Engineer: The binder covers a face of parallel strands, and the loops at its edges, on a right-handed beta helix domain-containing protein from Microcoleaceae.

The target sequence is: MDGEGILMQECCGGTTVKNVMIKNNQGNAYIGLYKVQEINHATIENNQILGSDIFVMADTNNQPYRMNQVKIINNQVSGNILAKASLGGQGNEISGNRGNQGGKLEYSCSIEVNNNSGFNTQPCFPLR

The starting antibody Fv is: VH: QVQLQQSGPELVRPGVSVKISCKGSGYTFTDYTMHWVKQSHAESLEWIGVIYPDTGDTNYNQKFKDKATMTVDISSSTAYLELARLTSEDSAIYYCARGYYYRDFFDYWGQGTLVTVSS VL: DIVMTQTPKFLLVSAGDKVTITCKASQSVSFFLTWYQQKPGQSPKLLIYYMFLRHTGVPDRFTGSGYGTDFTFTISTVQAEDLAVYFCQQDKKRPLTFGGGTKVEIK

Modelled complex:
Amino acid sequence: MDGEGILMQECCGGTTVKNVMIKNNQGNAYIGLYKVQEINHATIENNQILGSDIFVMADTNNQPYRMNQVKIINNQVSGNILAKASLGGQGNEISGNRGNQGGKLEYSCSIEVNNNSGFNTQPCFPLR
Amino acid sequence: QVQLQQSGPELVRPGVSVKISCKGSGYTFTDYTMHWVKQSHAESLEWIGVIYPDTGDTNYNQKFKDKATMTVDISSSTAYLELARLTSEDSAIYYCARGYYYRDFFDYWGQGTLVTVSS
Amino acid sequence: DIVMTQTPKFLLVSAGDKVTITCKASQSVSFFLTWYQQKPGQSPKLLIYYMFLRHTGVPDRFTGSGYGTDFTFTISTVQAEDLAVYFCQQDKKRPLTFGGGTKVEIK
């Protein structure tokens, strides 16, 4: 996937992303799961993302859009990792990822974050 | 409810200074950043800088560092923008805008303060 | 400084039309892009942040998309109250910079 991202989105609301596995990819394309009502059981694991980002975001407007069981684990990412949970998400994790000091790790405070290195740290988002 | 209430319009002569206030209410003042933005005309928004109310630390757009001084008074939940040695090019609407410590987008804006420098 | 180029500068449309506004950055801003609406005589109002997330109370007809350098803002079915100037803004790198604005008028 050269020059383009792995992208899962829904135009204009209404979609649930379930049981997605994005594993063992390498390249300069981003990985994004966004513009959906709910993300449930998604694993982004062991990817090498050079010069780009990983981002996972539920849709906006304070609707009960949910993010559950989203795992971003053991990736090498030279860009940013962003995970923004909506209300009430459970089982979400960002762990074991490696950066090169060029990007930020930004996350909702409800997400479990362990053993990541090589990112500029930021305070977590409170809900919203 | 979050509100940013700015001081009223200023009509001043060239060469003087003006100090604009922005009072925040409906939130914990020190939990958010305060930015200042200049609007010279309908299509010209320029970022002046940010102040961190908890520490008083500032970061200025280089373009404005010799023009603008940002301060806060935590006890009154008020941010200030002082503009020095005014010229006609400083005539604009000046907004305060609330941001986050982790990102610099603005979820609430003041109503704006018109500064007019008469020649 | 990152230059934000916004097109078109002006749109005259009918109620019910689709509006599309483009914002192009001189270098990548990743996902750090925000859209504001400024109605006549008012201050700007946050519509969209992180390129596509709608702020509280923003109607579904307002959408954003893009990544990196090329961003699009859309009003799917424009309404009379959408008469405003729309601005993009990047916060990847200070100084923060805005697009030149797009004035949308409704016939």
């Amino acid at each position: 996937m050269d020059g383009e991202g792995i992208l899962m989105q829904e135009c204009c609301g209404g979609t649930t992303v379930k049981n997605v596995m994005i594993k063992n990819n390498q390249g300069n394309a981003y990985i994004g799961l966004y513009k959906v009502q709910e993300i449930n059981h998604a694993t982004i694991e062991n990817n090498q993302i050079l010069g780009s980002d990983i981002f996972v975001m539920a849709d906006t407007n304070n609707q009960p859009y949910r993010m559950n069981q989203v795992k971003i684990i053991n990736n090498q990412v030279s860009g940013n990792i962003l995970a923004k949970a909506s209300l009430g998400g459970q089982g979400n994790e960002i762990s074991g990822n490696r950066g090169n000091q060029g990007g930020k790790l930004e996350y909702s405070c409800s997400i479990e974050v362990n053993n990541n290195s090589g990112f500029n740290t930021q305070p977590c988002f409170p809900l919203r | 409810q979050v509100q940013l209430q700015q001081s009223g319009p200023e009509l001043v002569r060239p060469g003087v200074s003006v100090k604009i206030s922005c009072k925040g209410s409906g939130y914990t003042f020190t939990d958010y950043t305060m930015h200042w933005v200049k609007q010279s005309h309908a299509e010209s928004l320029e970022w002046i800088g940010v102040i961190y109310p908890d520490t008083g630390d500032t970061n200025y757009n280089q373009k404005f560092k010799d023009k603008a001084t940002m301060t806060v008074d935590i006890s009154s939940s008020t941010a200030y923008l002082e503009l020095a040695r005014l010229t006609s090019e400083d005539s604009a609407i000046y907004y305060c805008a609330r941001g986050y410590y982790y990102r610099d987008f603005f979820d609430y804006w003041g109503q704006g303060t018109l500064v007019t420098v008469s020649s | 400084d990152i230059v934000m180029t916004q097109t078109p500068k002006f749109l005259l449309v009918s109620a019910g039309d689709k509006v599309t506004i483009t914002c192009k950055a001189s270098q990548s801003v990743s996902f750090f892009l925000t859209w504001y609406q400024q109605k006549p005589g008012q201050s700007p109002k946050l519509l969209i942040y992180y390129m596509f997330l709608r702020h509280t109370g923003v109607p579904d007809r307002f959408t954003g998309s893009g990544y990196g350098t090329d961003f699009t803002f859309t009003i799917s079915t424009v309404q009379a109250e959408d008469l405003a100037v729309y601005f993009c803004q990047q916060d990847k790198k200070r100084p923060l910079t805005f697009g030149g604005g797009t004035k949308v008028e409704i016939k």

What does that surface offer?

Analyst: The target's Tyr34, Phe55, Met57 and Leu82 form a hydrophobic patch, bordered by charged residues such as Asp53, Lys84, Lys104 and Glu106. The light chain makes most of the starting contacts. Binder residues are labelled heavy or light and numbered sequentially along each chain. All structures and binding outcomes here are computed estimates, and none has been measured.

Engineer: Is binding worse or better with heavy Arg103Glu/light Ser30His?

Analyst: Worse, by prediction. Heavy Arg103 forms a salt bridge with target Glu106, though it lies near the positive Lys104, and light Ser30 hydrogen-bonds to target Asp53. The mutant has no reliable pose. Glutamate may repel Glu106, but either substitution could be responsible.

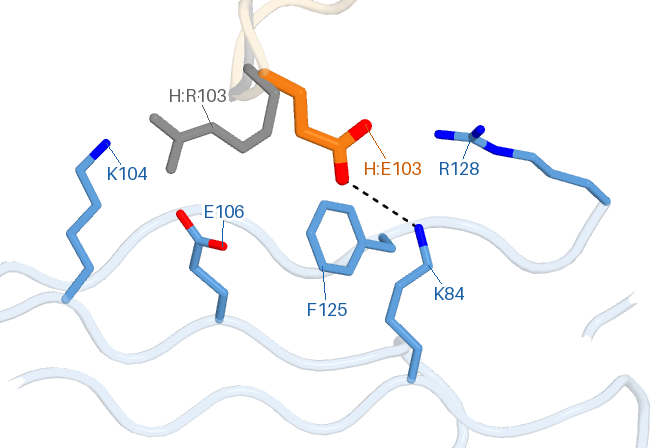
Heavy Arg103Glu near target Lys104 and Glu106, with the old side chain gray, the new one orange and target residues blue. Here and below, any dashes link polar atoms that lie close in one sampled model; the description keeps to bonds found in a majority of the models.

Engineer: Tell me plainly whether light Ser30Phe/Tyr50Met helps or harms.

Analyst: It harms predicted binding. Light Tyr50 lies against target Met57, Leu82 and Phe125 and hydrogen-bonds to Glu106. The mutant's placement is uncertain, but the pair removes two hydroxyls that bond to target carboxylates, which may explain the loss.

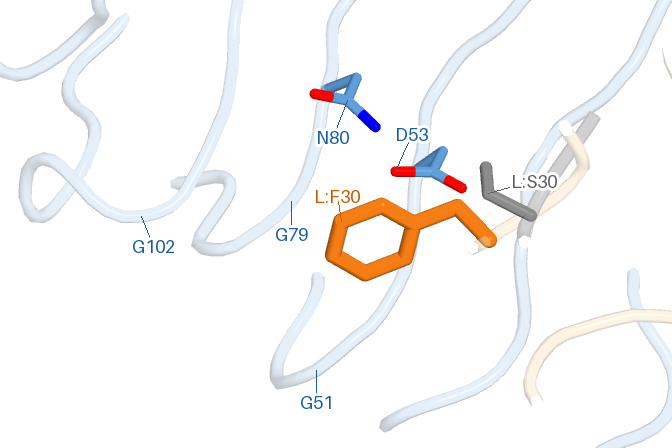
Light Ser30Phe near target Asp53 and Asn80.

Engineer: Weaker or stronger: heavy Arg103Gly/light Ser30Leu?

Analyst: Weaker, as modelled, again without a dependable pose. Glycine cannot form the salt bridge to target Glu106, nor leucine the side-chain hydrogen bond to Asp53. Light Ser30 never changes alone, so its share is unclear.

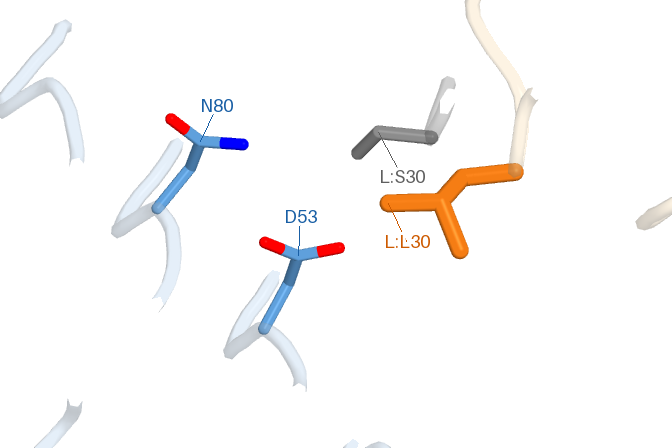
Light Ser30Leu beside target Asp53 and Asn80.

Engineer: Suppose light Phe31Ile were introduced. What would happen?

Analyst: Binding would probably weaken. The phenylalanine spans target Asp53, Phe55, Asn80 and Leu82, and the mutant finds no convincing position. Isoleucine is also hydrophobic, so I infer that the ring's broad, flat shape matters.

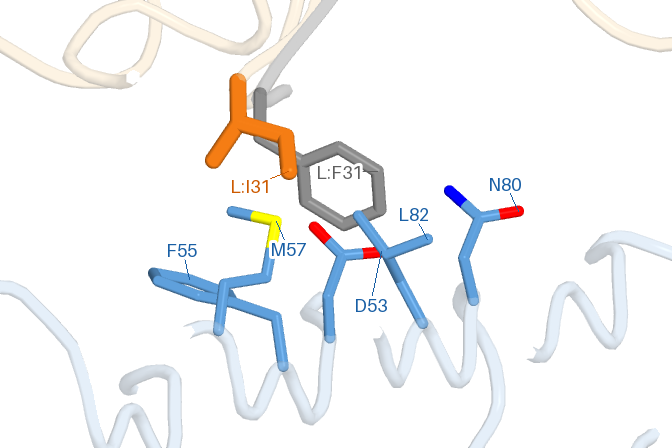
Light Phe31Ile among target Asp53, Phe55, Asn80 and Leu82.

Engineer: Is binding worse or better with light Met51Phe/Leu53Asp?

Analyst: The prediction is worse. Light Met51 rests against target Tyr34 and Phe55, and light Leu53 against Met57, Asp59, Thr60 and Lys84. With no trustworthy new pose, I can only suggest that the rigid ring fits poorly or that the added acid is unwelcome beside Asp59.

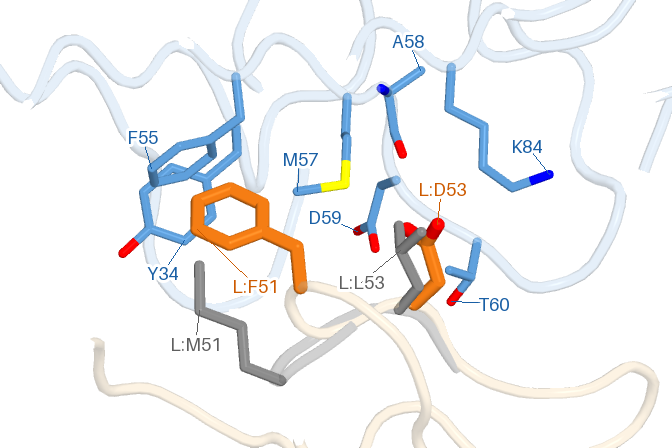
Light Met51Phe/Leu53Asp laid onto the earlier pose, near target Tyr34, Phe55, Asp59 and Lys84.

Engineer: Does light Arg54Tyr help or harm?

Analyst: It is predicted to harm. The arginine makes a salt bridge with target Asp59, a backbone hydrogen bond to Thr60 and a contact with Asn61. The mutant's pose is unresolved, though losing the positive charge is a plausible cause. The starting design remains the running best.

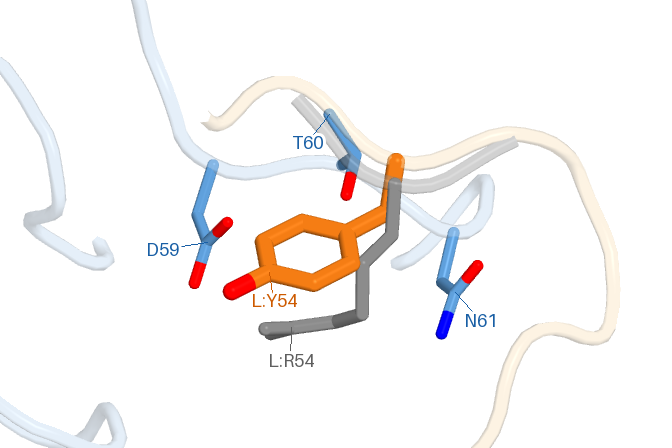
Light Arg54Tyr laid onto the earlier pose, beside target Asp59, Thr60 and Asn61.

Engineer: Weaker or stronger with heavy Tyr101Glu?

Analyst: Stronger, by computation, and it becomes the running best. The contacts don't explain why. Neither side chain touches the target consistently, and light Leu53 and Arg54 both lose their contacts with target Thr60.

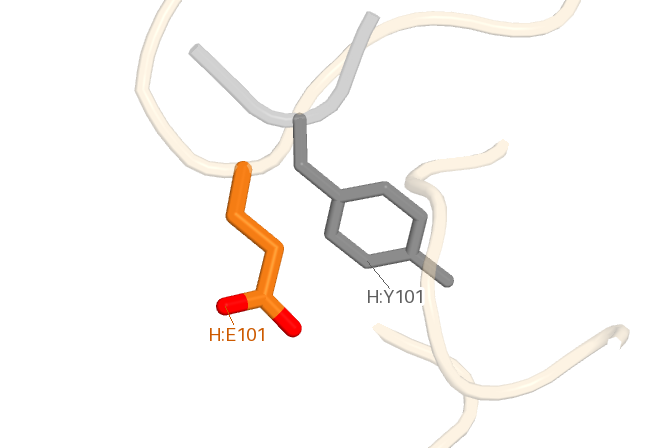
Heavy Tyr101Glu, with no target residue close enough to draw.

Engineer: Suppose we add light Phe32Tyr/Lys92Asn?

Analyst: Binding would likely improve, so both carry forward. Light Phe32 touches target Asn80, whereas the tyrosine lies against Glu106 and hydrogen-bonds to it. Light position 92 has no consistent contact before or after. Elsewhere, hydrogen bonds appear from light Ser30 to target Asn80, light Arg54 to Asn61 and the light Gly64 backbone to Lys35. A new donor for Glu106 is an appealing explanation, but the two substitutions aren't separated.

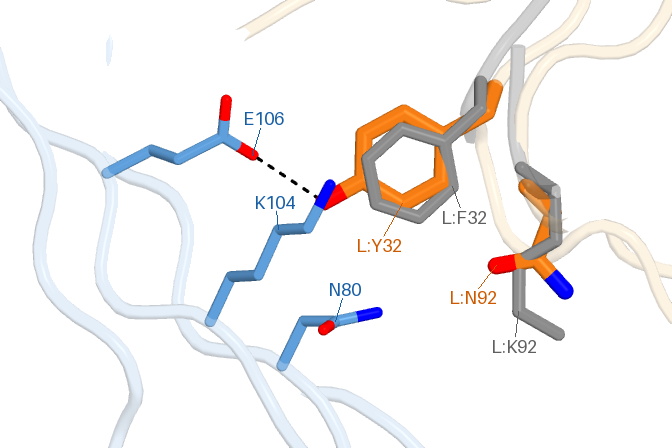
Light Phe32Tyr/Lys92Asn near target Asn80, Lys104 and Glu106.

Engineer: Is binding worse or better with light Leu53Ile?

Analyst: Neither; it is predicted to be about the same, so leucine stays. Both isomers touch target Asp59 and Lys84, and light Tyr50 gains a contact with Lys84. The site seems to tolerate either branching pattern.

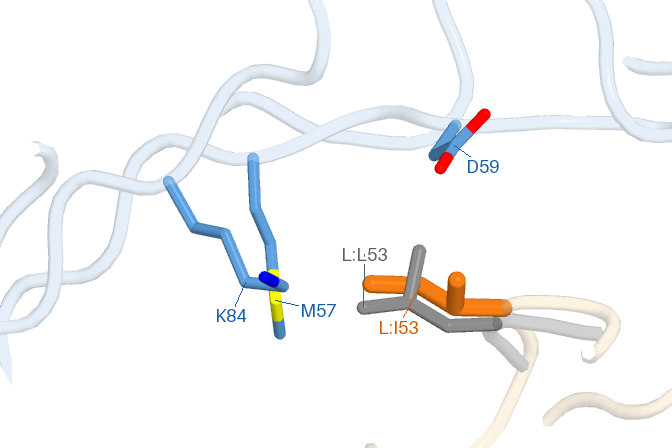
Light Leu53Ile near target Met57, Asp59 and Lys84.

Engineer: Tell me whether light Phe31Leu/Tyr32Trp helps or harms.

Analyst: It harms predicted binding severely, leaving no credible pose. Leucine removes the ring lying across target Phe55 and Leu82, while tryptophan replaces the hydroxyl bonded to Glu106 with extra bulk. The loss fits the result for light Phe31Ile, though tryptophan may contribute.

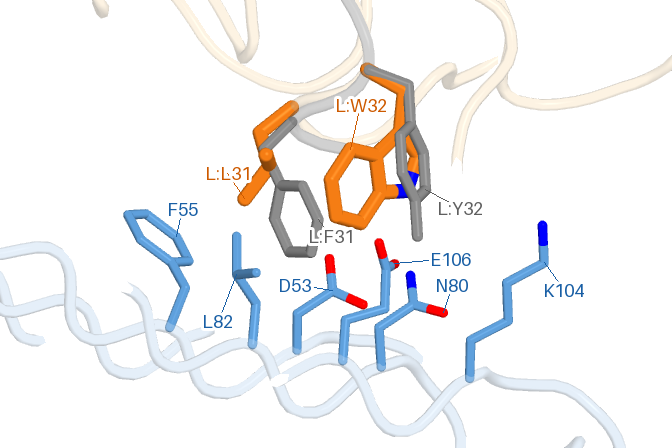
Light Phe31Leu/Tyr32Trp near target Phe55, Leu82 and Glu106.

Engineer: Weaker or stronger with light Tyr32His?

Analyst: Stronger in the model, making it the running best. Histidine keeps the hydrogen bond to target Glu106 without tyrosine's packing there. Heavy Glu101 now reaches target Pro126, heavy Arg103 hydrogen-bonds to the backbone of Pro123, and light Asp91 gains a backbone hydrogen bond to Lys104. The bond from light Gly64 to target Lys35 disappears. Perhaps the smaller ring lets the neighbouring loops settle closer.

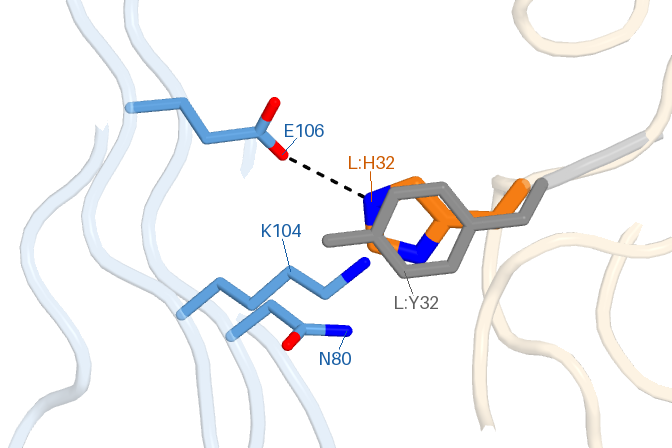
Light Tyr32His near target Asn80, Lys104 and Glu106.

Engineer: Suppose light His32Tyr/Leu53Glu were introduced?

Analyst: Binding would probably weaken, so neither is kept. Tyrosine still hydrogen-bonds to target Glu106 and lies against it and Asn80. Glutamate trades leucine's contacts with target Asp59 and Lys84 for a Thr60 contact and a salt bridge to Lys84, and light Arg54 regains its bridge to Asp59. However, heavy Glu101 loses target Phe125 and Pro126, while heavy Arg103 loses its Pro123 bond and sits near the like-charged Lys104. Those losses may outweigh the new salt bridges, and reverting to tyrosine could account for much of this.

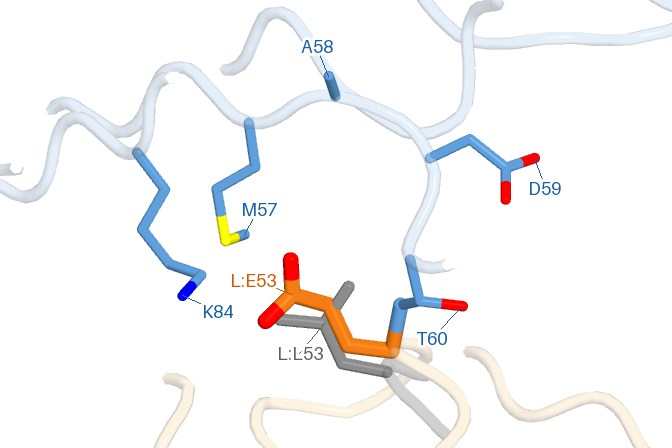
Light Leu53Glu near target Asp59, Thr60 and Lys84.

Engineer: Is binding worse or better with light His55Ala?

Analyst: Neither; the prediction is essentially unchanged, and histidine stays. It only grazes target Asn61 and alanine makes no lasting contact, so there seems little to lose.

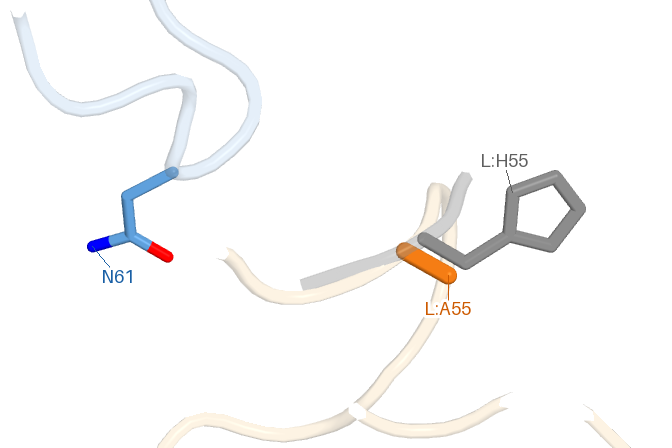
Light His55Ala near target Asn61.

Engineer: Does light Met51Phe/Leu53Glu help or harm?

Analyst: It is expected to harm, and the running best stands. Light Met51 touches target Tyr34 and Phe55, but phenylalanine keeps only Tyr34. Glutamate leaves target Asp59 and Lys84 for Thr60, with no salt bridge this time. Heavy Glu101 also loses target Phe125, and light Tyr67 its hydrogen bond to Ser52. Both substituted sites appear to fit less well, but I can't divide the blame.

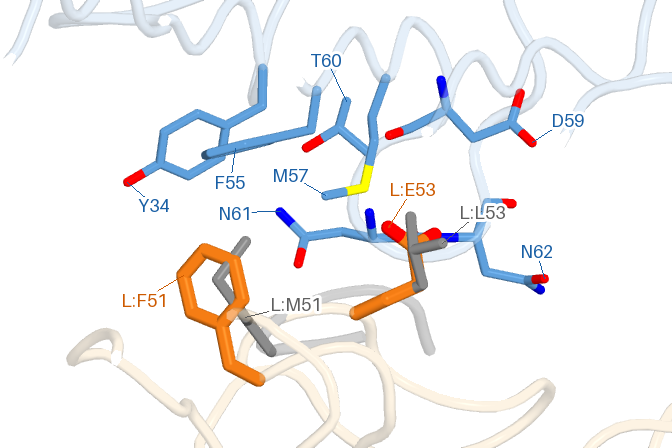
Light Met51Phe/Leu53Glu near target Tyr34, Phe55, Asp59 and Thr60.

Engineer: Which design is best overall?

Analyst: The one carrying heavy Tyr101Glu/light Phe32His/light Lys92Asn. Its predicted binding is far better than the start's, though the modelled interface is only moderately certain.

Its sequence is: VH: QVQLQQSGPELVRPGVSVKISCKGSGYTFTDYTMHWVKQSHAESLEWIGVIYPDTGDTNYNQKFKDKATMTVDISSSTAYLELARLTSEDSAIYYCARGYEYRDFFDYWGQGTLVTVSS VL: DIVMTQTPKFLLVSAGDKVTITCKASQSVSFHLTWYQQKPGQSPKLLIYYMFLRHTGVPDRFTGSGYGTDFTFTISTVQAEDLAVYFCQQDNKRPLTFGGGTKVEIK

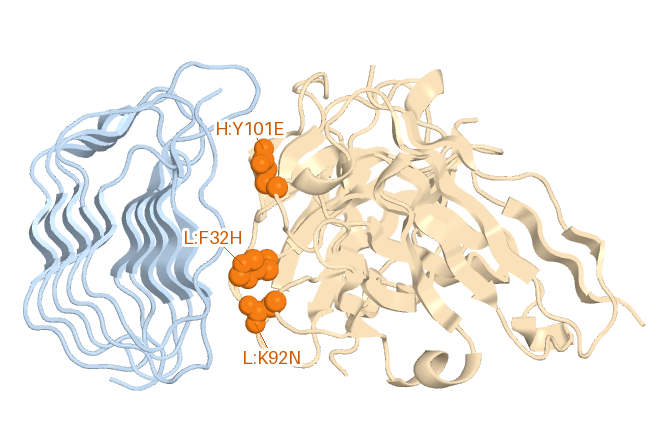
The final complex, with the target pale blue, the binder pale orange and side chains that differ from the start as orange spheres.

Engineer: So what does this target want from a binder?

Analyst: The predictions favor a hydrophobic centre ringed by hydrogen bonds. Light Phe31, Tyr50, Met51, Phe52 and Tyr67 cover the patch around target Tyr34, Phe55, Met57 and Leu82, with the clearest case for an aromatic ring at light 31. Target Glu106 takes hydrogen bonds from light His32 and Tyr50 and a salt bridge from heavy Arg103, and the compact histidine fares better than tyrosine. Small polar light Ser30 and Asn92 bond to target Asn80, with Ser30 also reaching Asp53. Heavy residues 100 to 103, including the favored Glu101, meet the target loop from Gln122 to Pro126. Light 53 accepts leucine or isoleucine, light 54 prefers arginine to tyrosine, and light 55 tolerates alanine.

The predictions argue against aliphatic replacements for light Phe31. On the weaker evidence of paired substitutions, they also disfavor bulk at light 30, methionine at light 50, phenylalanine at light 51, tryptophan at light 32, acids at light 53 and the loss of heavy Arg103.